# Side-chain preferences of a minibinder against FliN

The binder covers a surface of the flagellar motor switch protein FliN, from Alphaproteobacteria, that has three parts: a short helix and loop near the N terminus, a turn between two strands, and the C-terminal tail. All structures and binding outcomes here are computed predictions, not measurements.

Target sequence: MPQSPFTQVPIEITISVGKARPMVRDLLRMQPDAVMALDSRVDDPVELYVGDKLIARGELTEMQGDQAGQLGVRLTEVIDLQSGL

Starting binder sequence: SRREKALRELLEFLRSSGLLMYILFSALGGEEGSRKAKEAFAIARDLLKNAKKYSPEEVIARFKKIRKLAMNKEAARFADGLIKGFKLLLAAN

This is the structural model for those sequences.
């Protein structure tokens, strides 16, 4: 129910574009302008997490209208959070 | 009554929020987080089964037990929301 006080709790979502796993020597050599490879491709979906728990996947996009220039995520896969007790 | 309406709305929310509760309480906590999430889940199941027998104060006390199980800010926020939401519903009638 959209007006329920129980649903008005904000929850932080972390968006992941991928991970890098450099060797220690590469970390010690880091400088500005270096490029660090991620384990994902440009067209891979981003992943959405609550902490370390995957809850959705999506695509980065730019918001429209009054929010132009702001990043957003268009959801493409979402777990069913209403599967319940 | 306002108590009955508040309780009905709470129970409807709890029935549909089990996976979310488990995710929030187990996040970033490893094995201990999973155990605490199961414990929080058990308190929610007790409320679904028995809350009509409890006073509003006893319901809130159980939410405070759930709150003590929170290991991260999102779980804490969720539990605080249960307490605040229930109190608001009781006061609104």
């Amino acid at each position: 129910m959209p007006q329920s006080p129980f649903t008005q709790v904000p929850i932080e979502i972390t968006i992941s574009v991928g991970k890098a796993r450099p060797m220690v020597r590469d970390l010690l050599r880091m400088q500005p302008d270096a490029v660090m490879a991620l384990d994902s491709r440009v067209d891979d979906p981003v992943e959405l997490y609550v902490g370390d728990k995957l809850i959705a996947r999506g695509e980065l996009t730019e918001m429209q209208g009054d929010q132009a220039g702001q990043l957003g995520v268009r959801l493409t896969e979402v777990i069913d959070l209403q599967s319940g007790l | 009554s306002r108590r009955e309406k508040a309780l009905r709305e709470l129970l409807e929310f709890l029935r549909s929020s089990g996976l979310l509760m488990y995710i929030l309480f187990s996040a970033l906590g490893g094995e201990e987080g999973s155990r605490k999430a199961k414990e929080a889940f058990a308190i929610a199941r007790d409320l679904l089964k028995n809350a009509k027998k409890y006073s509003p104060e006893e319901v809130i006390a159980r939410f405070k037990k759930i709150r003590k199980l929170a290991m991260n800010k999102e779980a804490a926020r969720f539990a605080d929301g249960l307490i605040k939401g229930f109190k608001l519903l009781l006061a609104a009638n």

Each mutant is made from, and compared with, the incumbent, meaning the best design so far. Residues belong to the binder unless marked as the target's.

## The target's N-terminal segment and turn

The first mutant combines N to S at position 50, G to A at position 81 and L to A at position 89, and is a poorer predicted binder, with no reliable placement on the target. In the starting design, L89 rests against target P5 and F6, G81 grazes target F6 and V9, and N50 has no lasting contact. Trimming the leucine may cost hydrophobic packing, although no swap is isolated.

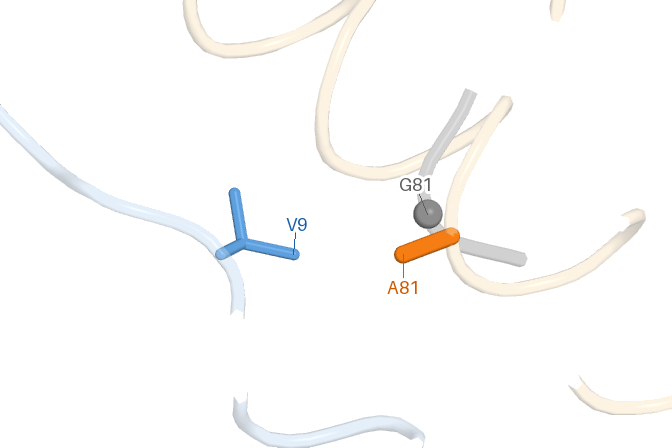
G to A at position 81 is shown with target V9, with the old side chain gray, the new one orange and the target blue. Dashes in these pictures mark polar contacts in a single prediction; a bond that most other predictions lack is treated as absent in the text.

With A to S at position 27, the design is a comparable predicted binder and is not kept. The alanine only skims the turn, target V50 through K53, whereas serine hydrogen-bonds to the backbone of target V50 and D52 and to the D52 side chain. A backbone bond between R15 and target L85 disappears, perhaps offsetting the gain.

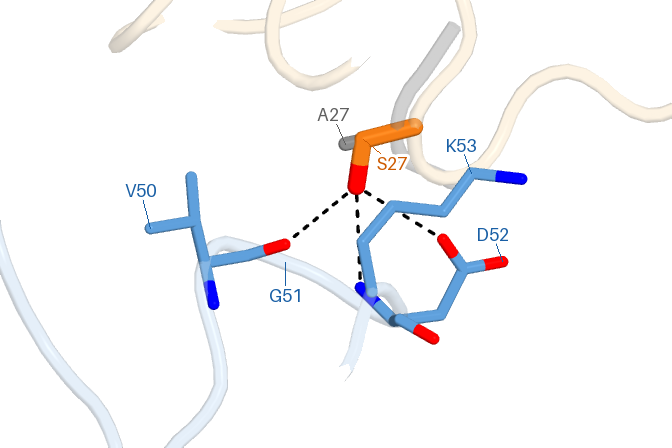
A to S at position 27 is shown with target V50 through K53.

Pairing S to L at position 16 with E to N at position 74 gives a better predicted binder, which becomes the incumbent. S16 brushes the target's tail, while L16 packs against target M1. N74 keeps the glutamate's packing with target I11 and E12 and its hydrogen bond to the target E12 backbone, but no longer sets one negative charge beside another. Relief of that repulsion plausibly helps, though either swap could be responsible. The gain comes even though R15 loses its bond to target L85 and R77 its packing with target V9 and P10.

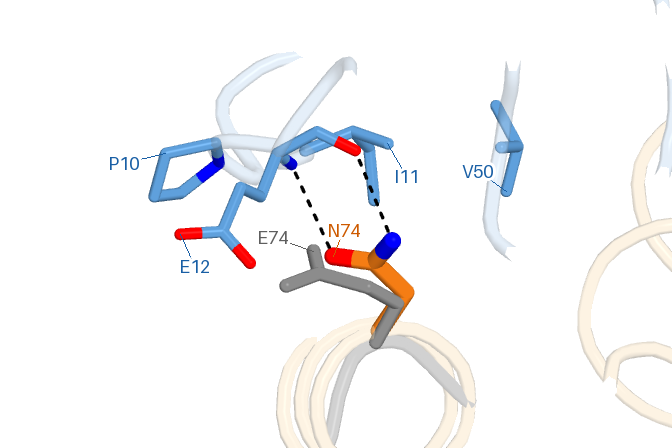
E to N at position 74 is shown with target P10, I11, E12 and V50.

A mutant carrying L to K at position 24, L to I at position 28 and L to V at position 88 is a far poorer predicted binder and cannot be placed reliably. In the incumbent, L24 meets target I11, L28 lies against target G51 and D52, and L88 grazes target P5. A charge against the nonpolar isoleucine is one likely cost.

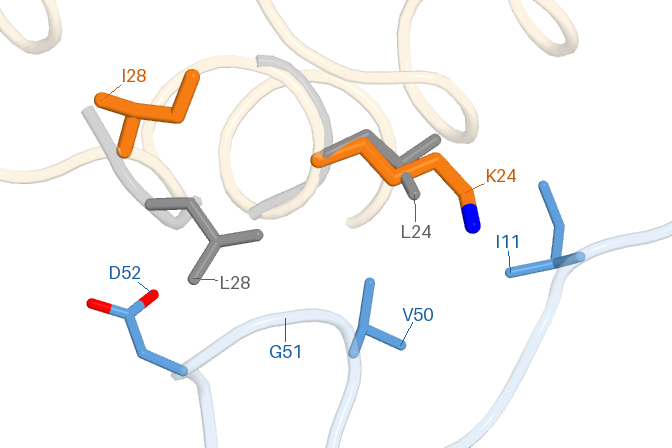
L to K at position 24 and L to I at position 28 are overlaid on the incumbent's pose, with target I11, V50, G51 and D52.

## Binder helix 1 and its neighbors

Together, F to H at position 13, L to P at position 19 and L to S at position 48 make a poorer predicted binder of uncertain placement. Each removes a packing side chain: F13 from target F6 and T7, L19 from target S83, and L48 from target L85. Proline may also strain the helix.

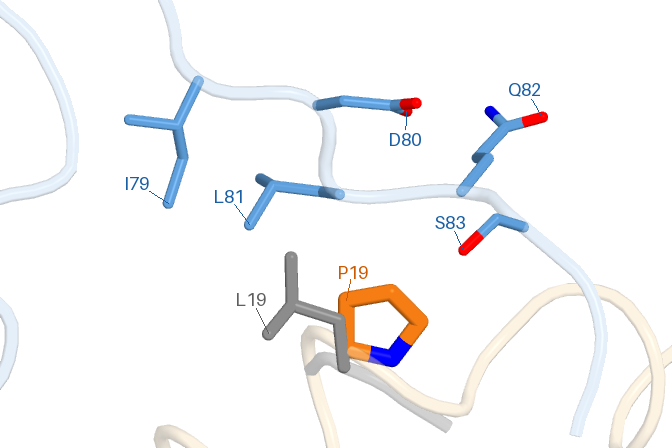
L to P at position 19 is shown with target I79 through S83.

The single swap of L to A at position 20 yields a far poorer predicted binder, with no dependable bound model. L20 makes only glancing contact with target L81, so its contacts do not explain the size of the loss. It may support the binder's own fold.

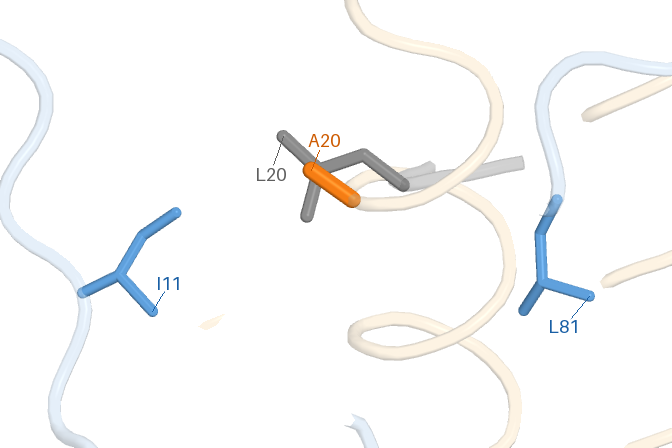
L to A at position 20 is shown with target I11 and L81.

Combining L to E at position 16 with R to N at position 77 produces a poorer predicted binder. Leucine's packing against target M1 gives way to faint contacts with that residue and the tail, while position 77 touches the target only lightly in either form. The lost packing is a possible cause, but the swaps are not separated.

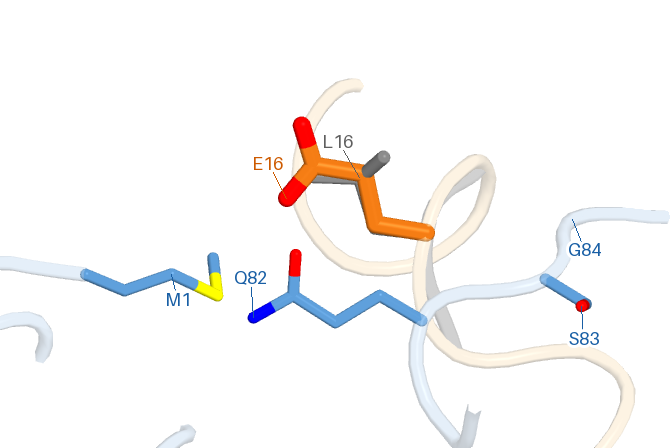
L to E at position 16 is shown with target M1, Q82, S83 and G84.

The mutant with L to Y at position 24 is a far poorer predicted binder and finds no settled position. Leucine fits against target I11, and the larger ring with its polar hydroxyl probably does not suit that space.

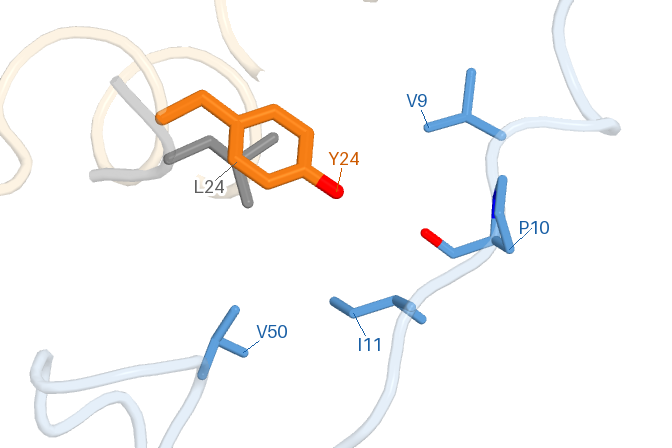
L to Y at position 24 is shown with target V9, P10, I11 and V50.

Swapping E to K at position 12, S to L at position 26 and L to A at position 28 gives a far poorer predicted binder, without a reliable complex. Beforehand, binder E12 lies against target M1, S26 grazes target K53, and L28 covers target G51 and D52. Reduced cover of the turn could matter, as could the charge reversal or the added bulk.

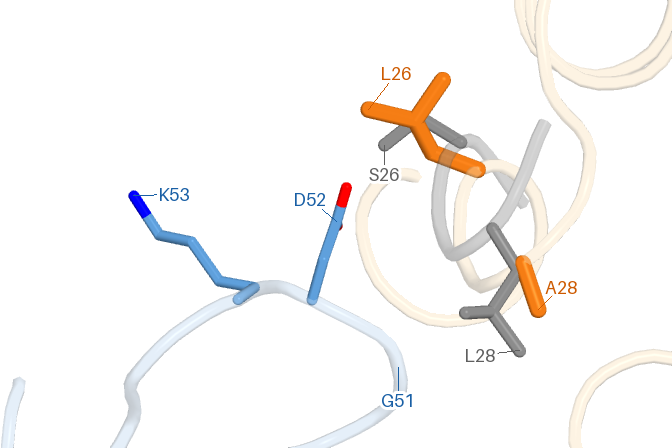
L to A at position 28 and S to L at position 26 are shown with target G51, D52 and K53.

## Around target F6 and I11

With L to V at position 10, N to Y at position 74 and G to W at position 85, the mutant is a far poorer predicted binder whose contacts cannot be assigned. In the incumbent, L10 packs against target F6, G85 skims target P5 and F6, and N74 bonds to the target E12 backbone. Large rings may crowd both sites, and valine has less reach than leucine.

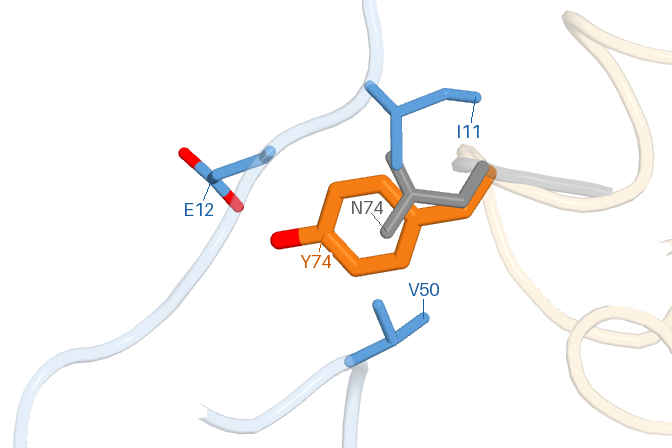
N to Y at position 74 is overlaid on the incumbent's pose, with target I11, E12 and V50.

On its own, L to E at position 24 makes a far poorer predicted binder with no clear docking position. A carboxylate is an unfavorable partner for target I11. Alongside the lysine and tyrosine mutants, this suggests that the site needs a nonpolar side chain of about leucine's size.

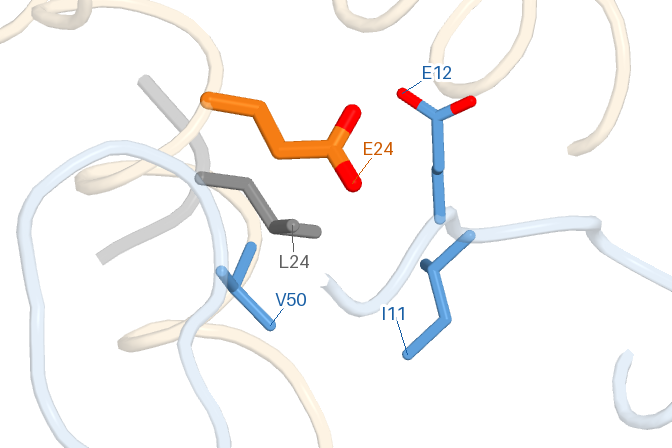
L to E at position 24 is shown with target I11, E12 and V50.

The combination of F to W at position 13, I to E at position 23 and L to T at position 28 is a far poorer predicted binder, also without reliable placement. It alters the partners of target F6 and T7, of target V50, K53 and I55, and of target G51 and D52, respectively. Burying glutamate against valine and isoleucine may be costly despite the nearby lysine.

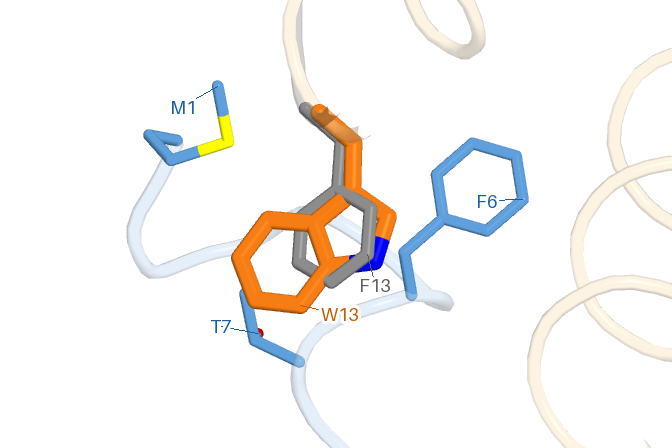
F to W at position 13 is shown with target M1, F6 and T7.

Changing L to F at position 82 leaves a poorer predicted binder and an uncertain complex. L82 packs against target F6, as do L10, F13, F86 and L89, so this cluster may lack room for another rigid ring.

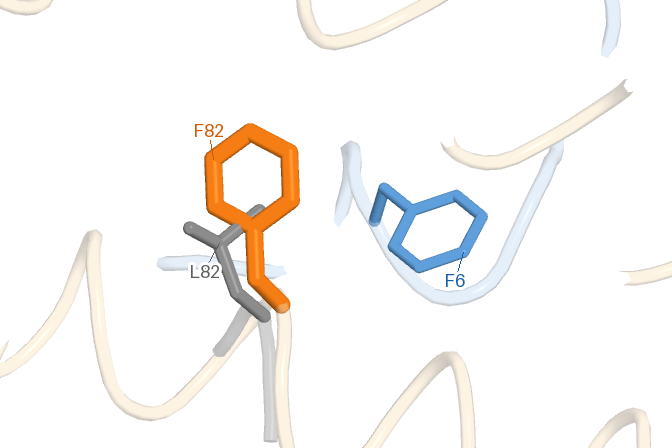
L to F at position 82 is shown with target F6.

## The turn and the backbone of target E12

A to I at position 27 results in a far poorer predicted binder that cannot be positioned with confidence. Alanine just reaches target V50 through K53. Since serine is tolerated here, the likely problem is isoleucine's branched bulk so near the turn.

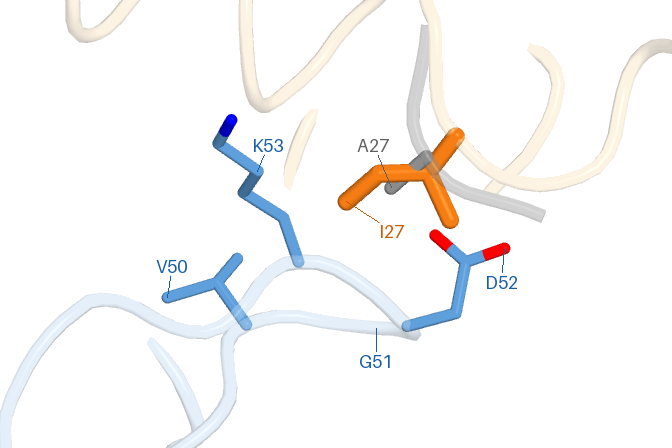
A to I at position 27 is shown with target V50 through K53.

A mutant with S to E at position 17, N to L at position 74 and F to H at position 78 is a far poorer predicted binder, lacking a dependable bound model. In the incumbent, S17 has no lasting target contact and F78 only brushes target V9. Leucine cannot make the N74 hydrogen bond to the target E12 backbone, which may account for part of the loss.

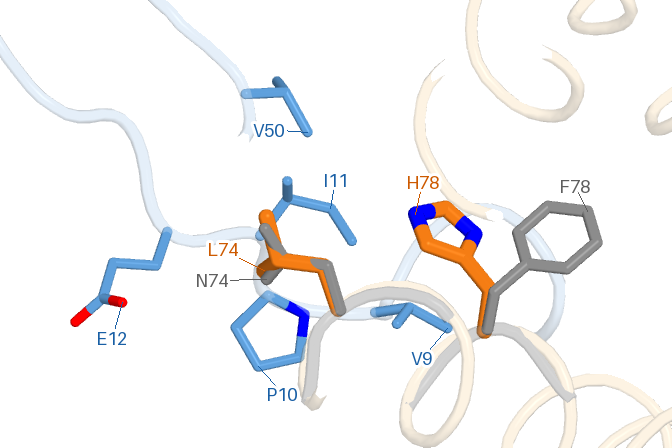
N to L at position 74 and F to H at position 78 are overlaid on the incumbent's pose, with target V9 through E12 and V50.

L to N at position 28 gives a better predicted binder and is carried forward. Asparagine keeps the packing against target G51 and D52 and the bond from its own backbone to target D52. Its amide adds a hydrogen bond to that residue's backbone, which leucine cannot offer and which probably helps secure the turn. Elsewhere, L20 now packs against target L81.

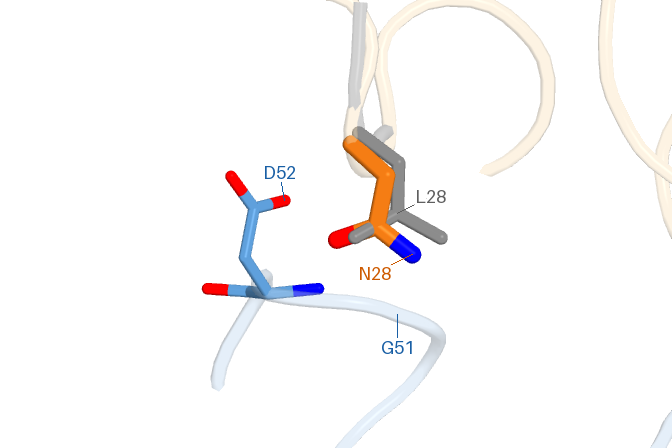
L to N at position 28 is shown with target G51 and D52.

With N to K at position 74, the design is a far poorer predicted binder and has no reliable placement. Lysine might seem a natural partner for target E12, but asparagine bonds to that residue's backbone. Short reach and hydrogen-bond geometry appear to matter more than opposite charge.

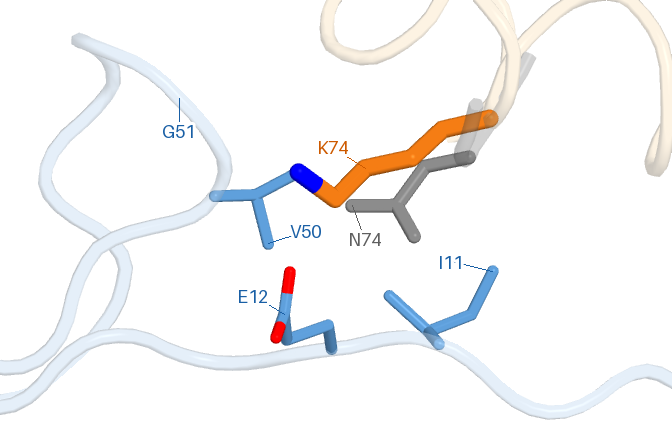
N to K at position 74 is shown with target I11, E12, V50 and G51.

## The target's C-terminal tail

Together, L to S at position 16, L to R at position 19 and S to E at position 34 make a better predicted binder, which becomes the incumbent. Position 16 now touches the target only lightly with either side chain. Where L19 packs against target L81, R19 lies along target D80 and L81, and its backbone hydrogen-bonds to those of target L81 and S83. Further backbone bonds join S17 and G18 to target Q82, and L20 to target L81. E34 forms a salt bridge with target K53, where serine has no lasting contact. Both the tail pairing and the salt bridge may contribute.

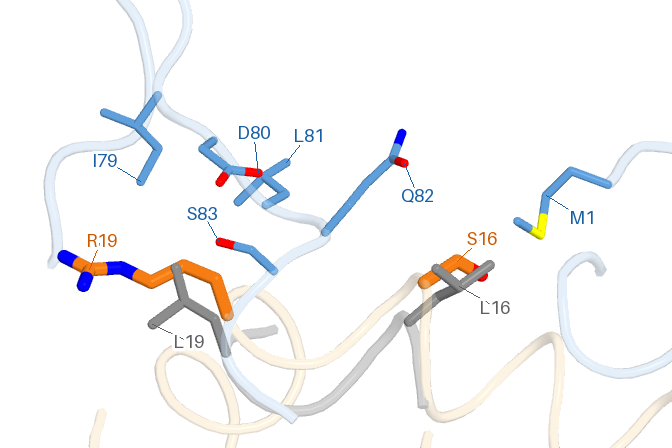
L to R at position 19 and L to S at position 16 are shown with target M1 and I79 through S83.

The swap of R to L at position 19 alone gives a poorer predicted binder and is not kept. Leucine packs only against target S83, and the backbone bonds from positions 17 through 20 to the tail vanish. This isolates a contribution from arginine, whose long, positive side chain may hold the tail in register by lying beside acidic target D80.

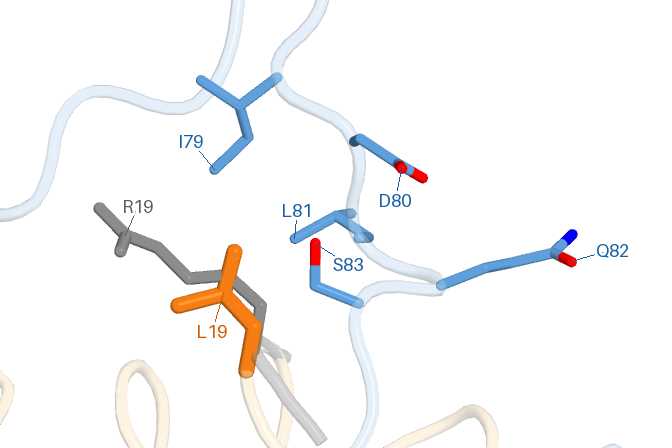
R to L at position 19 is shown with target I79 through S83.

## The whole interface

The best design is a far better predicted binder than the start, and its interface is modeled with confidence. It carries L to R at position 19, L to N at position 28, S to E at position 34 and E to N at position 74, with position 16 back at serine.

Final binder sequence: SRREKALRELLEFLRSSGRLMYILFSANGGEEGERKAKEAFAIARDLLKNAKKYSPEEVIARFKKIRKLAMNKNAARFADGLIKGFKLLLAAN

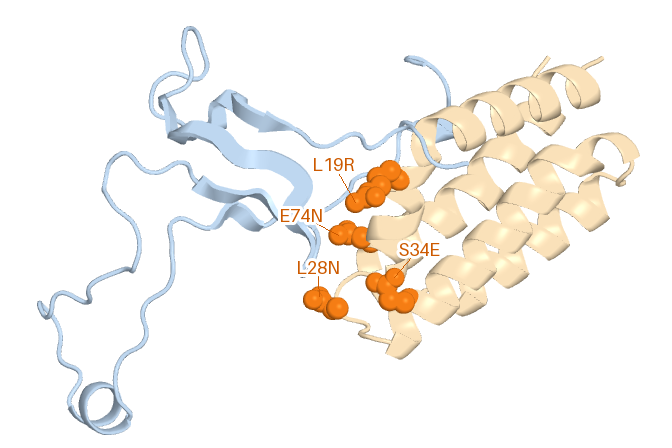
The final complex is shown with the target pale blue, the binder pale orange and the side chains that differ from the start as orange spheres.

The predictions favor a closely fitted hydrophobic face. L10, F13, L82, F86 and L89 surround target F6, L24 meets target I11, and I23 lies on target V50, K53 and I55. At the tail, L20 packs against target L81, while F41, A44, R45 and L48 hold target L85. Around this face, they favor polar residues that engage the target's backbone, namely asparagine at positions 28 and 74 and arginine at position 19 to support pairing with the tail. Glutamate at position 34 suits target K53, although it is never tested alone.

The predictions disfavor charge or a bulky ring at position 24, a shortened side chain at position 20, and added bulk at positions 27 and 82. At position 74, they favor the small neutral amide over lysine and, less certainly, over glutamate, leucine or tyrosine.